# Design review: a helical minibinder against a MarR family regulator

The target is a MarR family transcriptional regulator from Enterobacteriaceae, and the binder is a 75-residue minibinder with three helices. All structures here are computed, and outcomes reflect predicted interface scores rather than measured affinities.

Target sequence: MLDKLGLTYPQYLVMITLWNQDGRTVKELGGILFLESSTLTPLLKRLESAGLITRTRNPKDEREVLIHLTEKGDTLKIEASNITRCIVDTLGMDADAVADIKSSVDKIRDRLHRAQRPDN

Starting design: SSSSEVEKLEQLLVGLVQAIREARRNGGSEELLKEVSQVATKLQDVIRESEDNGDGDSKAMFQELVAAIKAEIDR

The two are predicted to dock like this:
């Protein structure tokens, strides 16, 4: 539980995805986070109950549910970014070490994507 | 700047999760999951070794976050 933000770990992942790009469909969020809708829907309902997002049905395609940040949800982005900035600044995180770790993740994912090619 | 570094750290966390879940869903090898685990452990070490400035709550939050990511490998 991420007590400073009032979010669970799965809820935090949803929020940072929306902070990157708001207005995603539930299907898009599921694709990004590799979550089934049966797992994702309860997370979104709790975030909506907390006043951080809205879930609205697309009037032009009733099968689509759009997820938008509220003003409270946008404000939470600022708090989350300040906490992360404190970590970066206070802990003196080595920027090269972080970049190397990110490069390693990118390489692993690239190998996974190549392995997923449906055929040849 | 610190803003760019913040974004990099946030995207790193998401990328680790995506790598784990993608590997599990799409038949990723035990070897790839081991590689992701080693990357997550290195991140834990960087966070642990960069401490001691009195903001223990923020550090504890990130330690919990990385621990939760790493625990997904074992599920």
């Amino acid at each position: 539980m991420l007590d400073k933000l009032g979010l669970t770990y799965p809820q935090y992942l949803v929020m940072i995805t929306l902070w990157n790009q708001d207005g995603r469909t539930v299907k898009e969020l599921g694709g990004i986070l590799f979550l089934e809708s049966s797992t994702l829907t309860p997370l979104l309902k709790r975030l909506e109950s907390a006043g951080l997002i809205t879930r609205t049905r697309n009037p032009k395609d009733e099968r689509e549910v759009l997820i938008h940040l509220t003003e409270k949800g946008d404000t939470l982005k600022i708090e989350a970014s300040n906490i992360t900035r404190c970590i970066v600044d206070t802990l003196g995180m080595d920027a090269d070490a972080v970049a190397d770790i990110k490069s390693s993740v990118d390489k692993i994912r690239d190998r996974l994507h190549r392995a997923q090619r449906p055929d040849n | 700047s610190s803003s760019s570094e913040v974004e990099k750290l946030e995207q790193l966390l998401v990328g680790l999760v995506q790598a784990i879940r993608e590997a599990r869903r799409n038949g990723g090898s035990e070897e790839l999951l081991k590689e992701v685990s080693q990357v997550a452990t290195k991140l834990q070490d960087v966070i642990r070794e960069s401490e001691d400035n009195g903001d223990g709550d923020s550090k504890a939050m990130f330690q919990e976050l990385v621990a939760a990511i790493k625990a997904e490998i074992d599920r």

Binder helix 1 runs from target T84 and V88, past I101 and V105, to F34 and L112. At that far end, binder Q18, R21 and R25 hydrogen bond to the target backbone. Helix 2 lies along target I101 and I108, while helix 3 covers the target's N-terminal residues and reaches I83 and I87.

Each round makes substitutions in the reference, the best design so far, beginning with the starting design. Substituted positions always belong to the binder.

## The ends of helix 1 and the flanking helices

Round 1 changes R to V at position 21, E to S at position 22 and L to V at position 43. Computed binding goes down sharply. In the reference, binder R21 hydrogen bonds to the backbone of target L33, binder E22 forms a salt bridge with target R109, and binder L43 rests on target I101. The variant cannot be placed reliably, so lost polar anchoring is only a possible explanation.

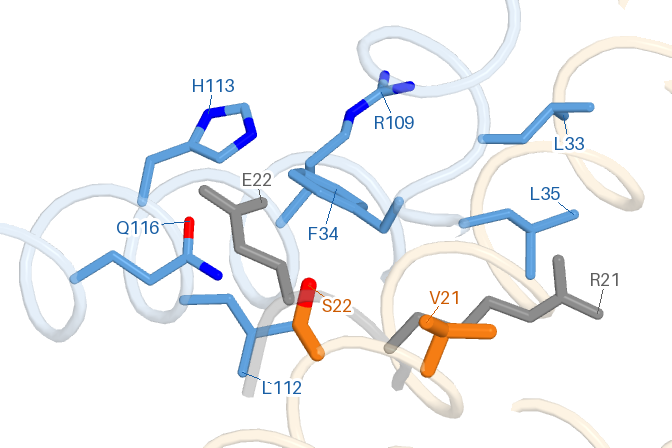
R to V at position 21 and E to S at position 22, with old side chains gray, new ones orange and target residues, including F34 and R109, blue. The close-ups each come from a single predicted structure, whose polar contacts are dashed; some don't hold up in repeat predictions, and the text doesn't count them.

Round 2, L to T at position 12 with S to W at position 58, is inferior by the score. Binder T12 still meets target I101 and K102, though threonine offers less nonpolar surface than leucine. Binder W58 adds target I83 and C86 to the existing I87 contact, but binder D55 and F62 lose target C86 and T84, respectively. Either substitution could be responsible.

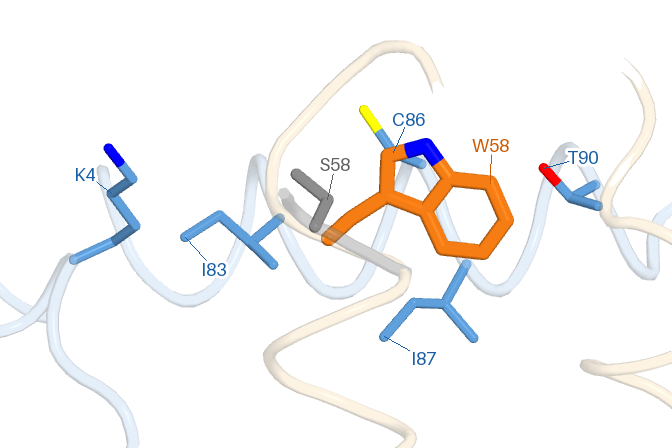
S to W at position 58, beside target I83, C86 and I87.

In round 3, E to M at position 5 and E to P at position 10 leave computed binding about level. Methionine extends the contact with target V88 to M93, A95 and V98, and proline settles against target I16 and T84. Proline's cost to a helix may offset the added packing. Neither substitution is kept.

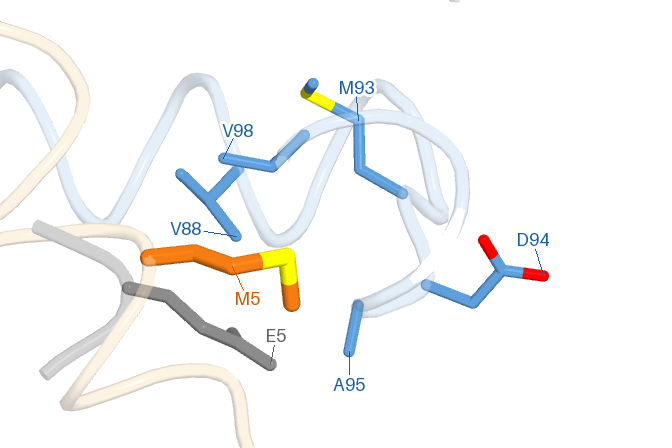
E to M at position 5, near target V88, M93, A95 and V98.

Round 4 combines E to Y at position 22, L to M at position 43 and V to W at position 46. The result is inferior by the score. Tyrosine stays against target F34 and L112 but gives up glutamate's salt bridge to target R109 and hydrogen bonds to H113 and Q116. Binder M43 leaves target I101, while binder W46 reaches both that residue and target A97. The losses appear to outweigh this new packing.

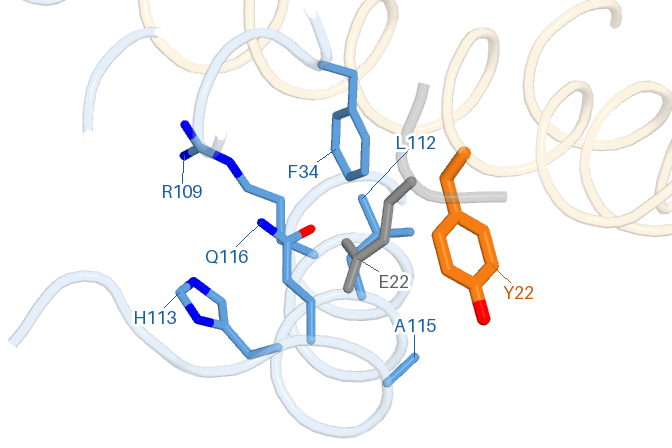
E to Y at position 22, among target F34, R109, L112 and A115.

Round 5 tries N to T at position 53 and S to F at position 58, and the score is essentially unchanged. Binder T53 keeps the contact with target T90, while binder F58 trades target I87 for I83 and C86. An aromatic ring seems to fit here without evident benefit, and the reference stands.

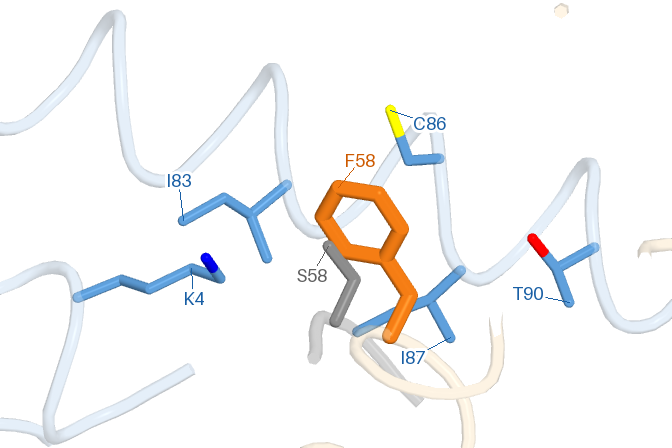
S to F at position 58, with target I83, C86 and I87.

With E to K at position 22, E to D at position 51 and E to Q at position 64, computed binding goes down in round 6. Lysine loses glutamate's polar contacts and brings a positive charge to a site that had paired with target R109, a plausible penalty. However, binder Q64 also loses the hydrogen bond to the backbone of target M1. Binder D51 only grazes target T90.

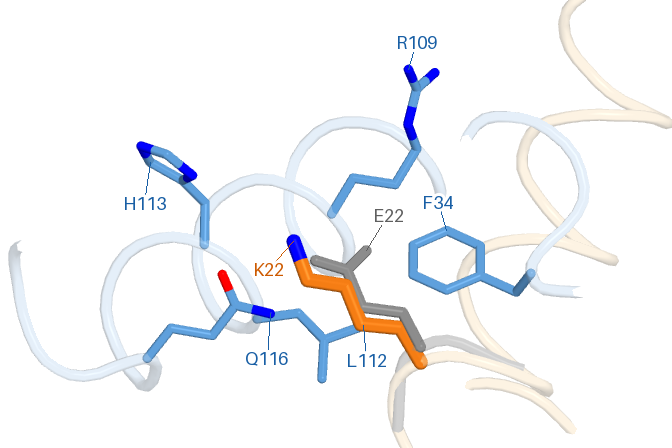
E to K at position 22, near target R109, H113 and Q116.

Round 7 changes R to Q at position 25, K to R at position 42 and V to Y at position 46. This design is superior by the score and becomes the reference. Where lysine leaned on target I101, arginine forms a salt bridge with target D100 and a hydrogen bond with S104. Tyrosine covers target M93, A97 and I101, a nonpolar patch that valine scarcely reached. Glutamine keeps the hydrogen bond to the backbone of target F34 but loses the salt bridge to target E36. The helix 2 contacts plausibly explain the gain, although no substitution is tested alone.

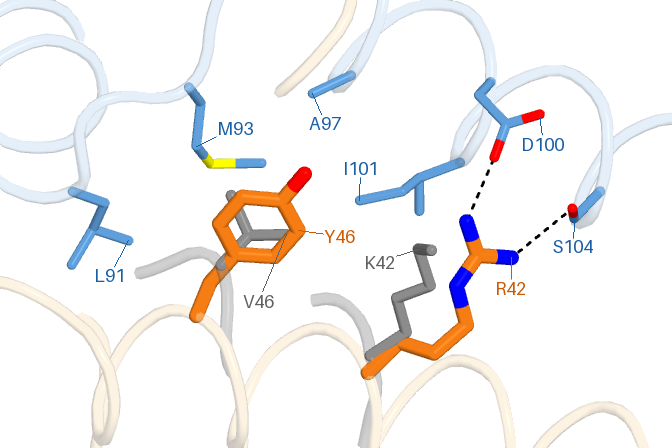
V to Y at position 46 and K to R at position 42, with target M93, D100, I101 and S104.

## Along the binding face of helix 1

Round 8 makes three substitutions: S to G at position 1, K to F at position 8 and E to A at position 10. It is far inferior by the score. Glycine loses serine's hydrogen bonds to target D89, and alanine loses glutamate's to target T84. Phenylalanine adds target V98 and I101 to lysine's contact with K102, apparently too little to compensate.

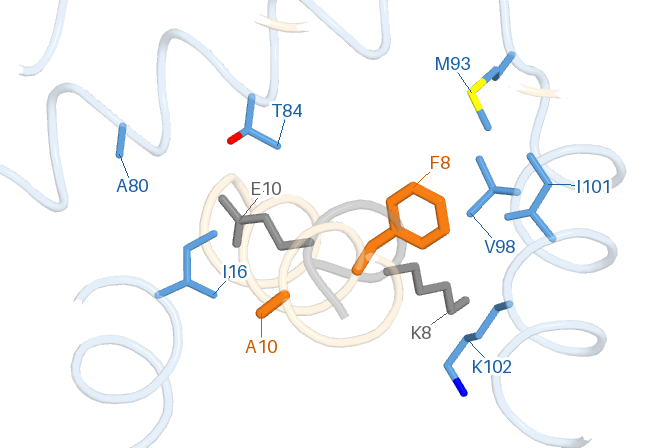
K to F at position 8 and E to A at position 10, near target I16, T84, V98 and K102.

In round 9, G to A at position 15, V to A at position 17 and D to Q at position 57 send computed binding down. Binder A15 reaches target K102, and binder Q57 meets target K4. Shortening residue 17, however, leaves only a glancing contact with target L13. That lost hydrophobic packing may matter, as may the added bulk at position 15.

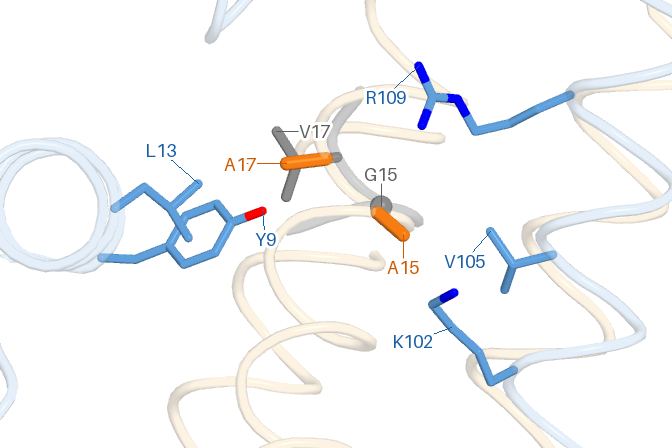
G to A at position 15 and V to A at position 17, with target L13, K102 and V105.

Round 10 changes G to P at position 15, Q to A at position 18 and R to G at position 21. Computed binding drops steeply, and no dependable bound structure emerges. The substitutions remove side chains that hydrogen bond to target R109 and the backbone of target I32 and L33. Proline in mid-helix may also distort the binder itself.

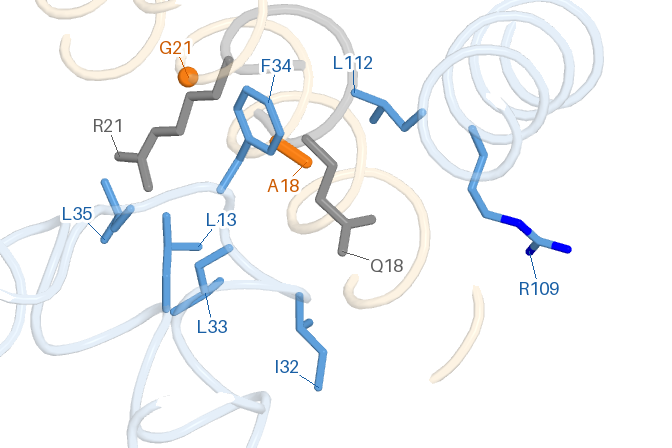
Q to A at position 18 and R to G at position 21, beside target I32, L33, F34 and R109.

Round 11 pairs A to G at position 23 with V to I at position 36 and proves inferior by the score. Without alanine's methyl group, residue 23 nearly loses target L112, while isoleucine meets target I108 just as valine does. Reduced packing and glycine's greater flexibility are reasonable suspects.

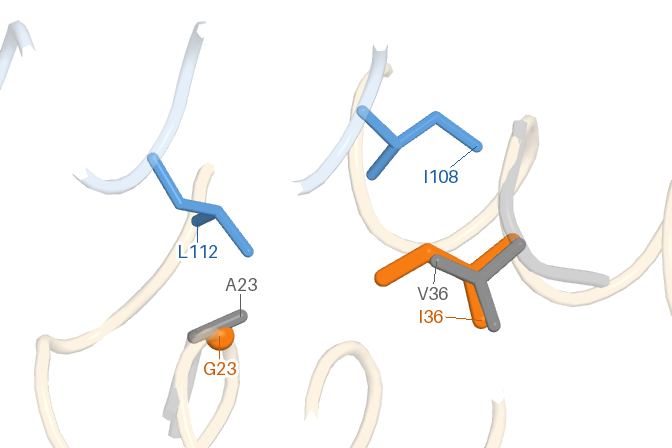
V to I at position 36 and A to G at position 23, with target I108 and L112.

Round 12 introduces V to G at position 6 and N to Q at position 26. Computed binding goes up, and both substitutions enter the reference. Glutamine, one methylene longer, keeps target Q116 and adds packing against target L112 and a hydrogen bond to its backbone. Glycine largely gives up valine's contacts with target S81, T84 and R85, while binder E5 gains target V88 and binder L9 gains target I87. Removing bulk may let helix 1 settle differently, but either end could supply the gain.

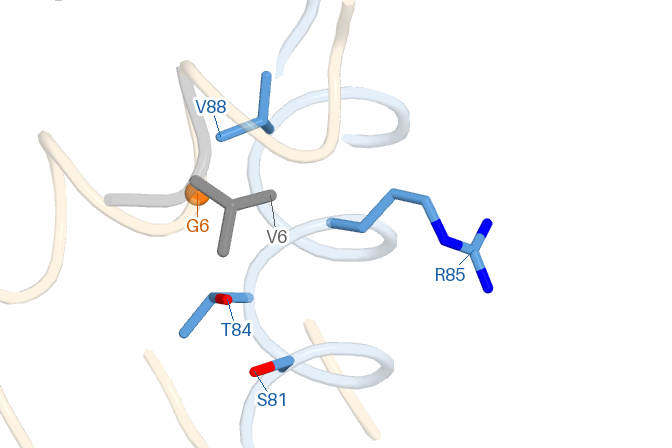
V to G at position 6, near target S81, T84, R85 and V88.

Round 13 combines L to H at position 12, Y to W at position 46 and L to E at position 65. By the score, it is greatly inferior. In the reference, binder L12 lies against target I101 and K102, binder Y46 against target M93 and I101, and binder L65 against target L2 and Y12. The variant's placement is too uncertain to read, but polar or charged replacements probably suit these largely nonpolar sites poorly.

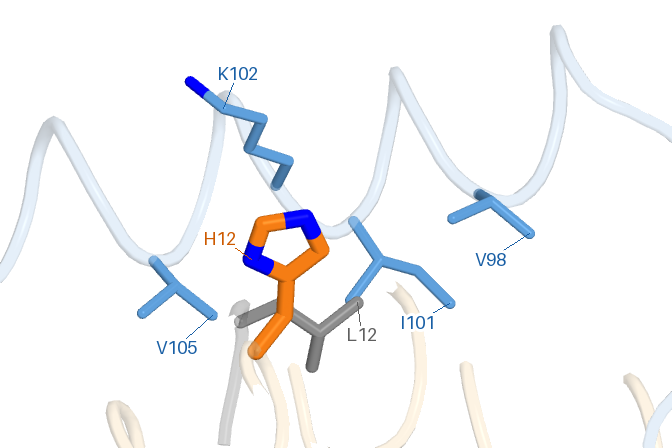
L to H at position 12, with target V98, I101, K102 and V105.

For round 14, L to F at position 12 accompanies A to G at position 23, and computed binding goes down a long way. Phenylalanine keeps leucine's partners and adds target V105, while glycine again withdraws from target L112. The drop exceeds that of round 11, which shares the glycine, so the ring may fit poorly. The other differences between those designs leave this uncertain.

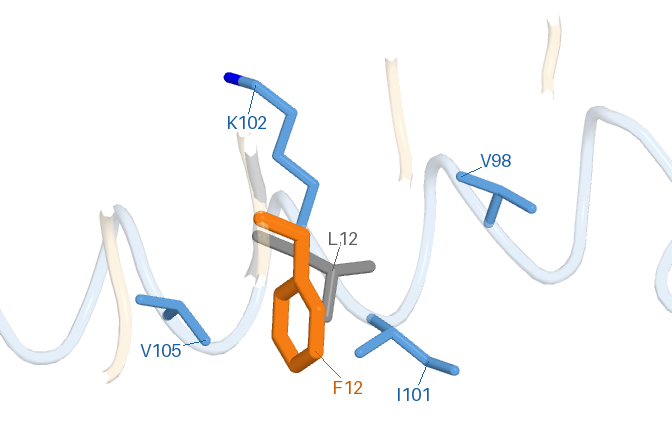
L to F at position 12, beside target I101, K102 and V105.

Round 15, E to A at position 5 with Q to N at position 11, is comparable by the score and is not carried forward. Alanine retains target V88 and A95 but loses V98. Asparagine exchanges a faint contact with target K102 for a hydrogen bond to target N20. Neither original side chain appears essential.

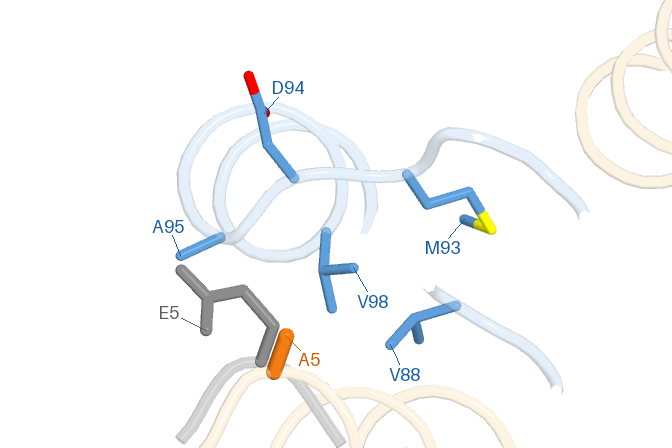
E to A at position 5, near target V88, A95 and V98.

## Helix 1 with helix 3 and its preceding loop

Round 16 changes Q to L at position 26 and E to M at position 72. The variant is far inferior by the score. Leucine lies against target L112, A115 and Q116 but cannot replace glutamine's hydrogen bond to the backbone. Methionine loses both the hydrogen bond and the packing with target Y9. Each removes a polar link, so both may contribute.

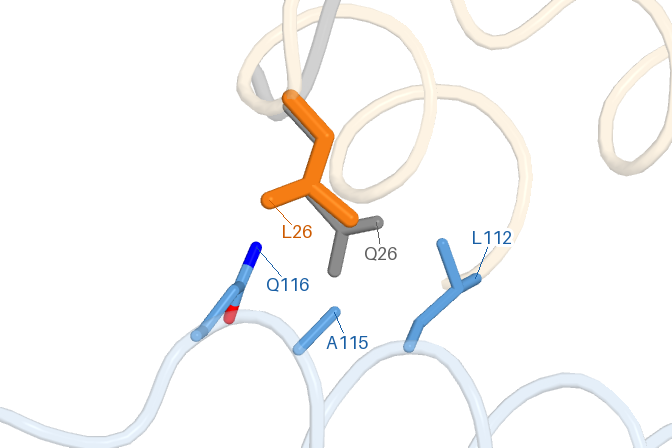
Q to L at position 26, with target L112, A115 and Q116.

After G to R at position 15 and S to T at position 50 in round 17, computed binding falls heavily. Glycine sits lightly by target V105 and R109. Arginine gains a salt bridge with target D106 but comes close to the like charge of target K102. Threonine preserves the contact with target L91, so repulsion or crowding at position 15 is the likelier, though unproven, cause.

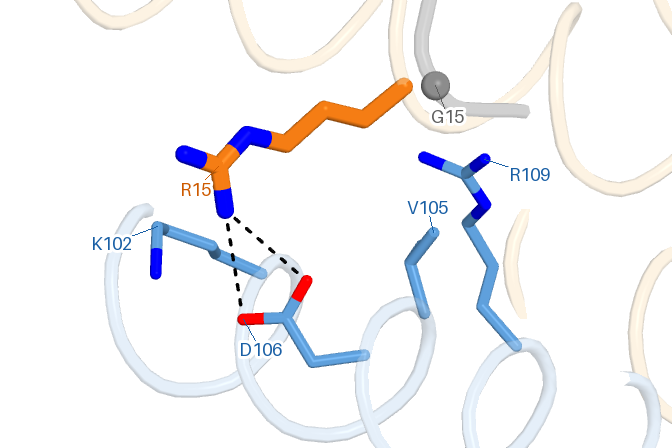
G to R at position 15, among target K102, V105, D106 and R109.

Round 18 tests G to A at position 6 and F to M at position 62, a pair inferior by a wide margin in the score. Alanine gains contact with target T84 and R85, while binder L9 loses target V88. Methionine keeps target I87 but loses L91. A side chain at position 6 may hinder the seating of helix 1, but the earlier references tolerate valine there, so losing the aromatic ring may matter too.

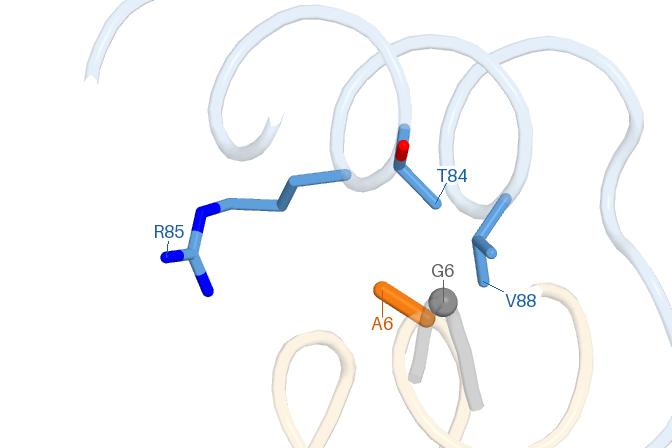
G to A at position 6, beside target T84, R85 and V88.

## The whole interface

The best design is the reference from round 12, which is superior to the start by the score and has a confidently predicted interface. It carries V to G at position 6, R to Q at position 25, N to Q at position 26, K to R at position 42 and V to Y at position 46.

Final design: SSSSEGEKLEQLLVGLVQAIREARQQGGSEELLKEVSQVATRLQDYIRESEDNGDGDSKAMFQELVAAIKAEIDR

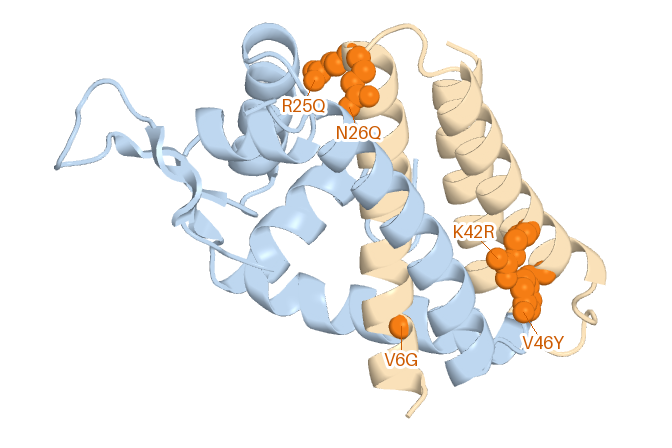
The final complex, with the target pale blue, the binder pale orange and side chains that differ from the start as orange spheres.

The predictions favor a hydrophobic binding face with well-placed polar anchors, although every round changes several residues and individual roles remain inferences. The nonpolar contacts to preserve are binder L12 and Y46 around target I101, binder V17 on target L13, binder A23 on target L112, binder F62 on target I87 and L91, and binder L65 on target L2 and Y12.

The favored anchors are long polar side chains. Binder Q18, R21 and Q26 reach the target backbone, binder E22 bonds to target H113, binder R42 to target D100 and S104, and binder E72 to target Y9. Glycine is the preferred residue among those tried at positions 6 and 15, while positions 5, 11 and 53 appear more forgiving.

The predictions argue against replacing the glutamate at position 22, moving away from leucine at position 12, or shrinking residues 17 and 23. They also disfavor trading the hydrogen bonds of these anchors for extra nonpolar contact.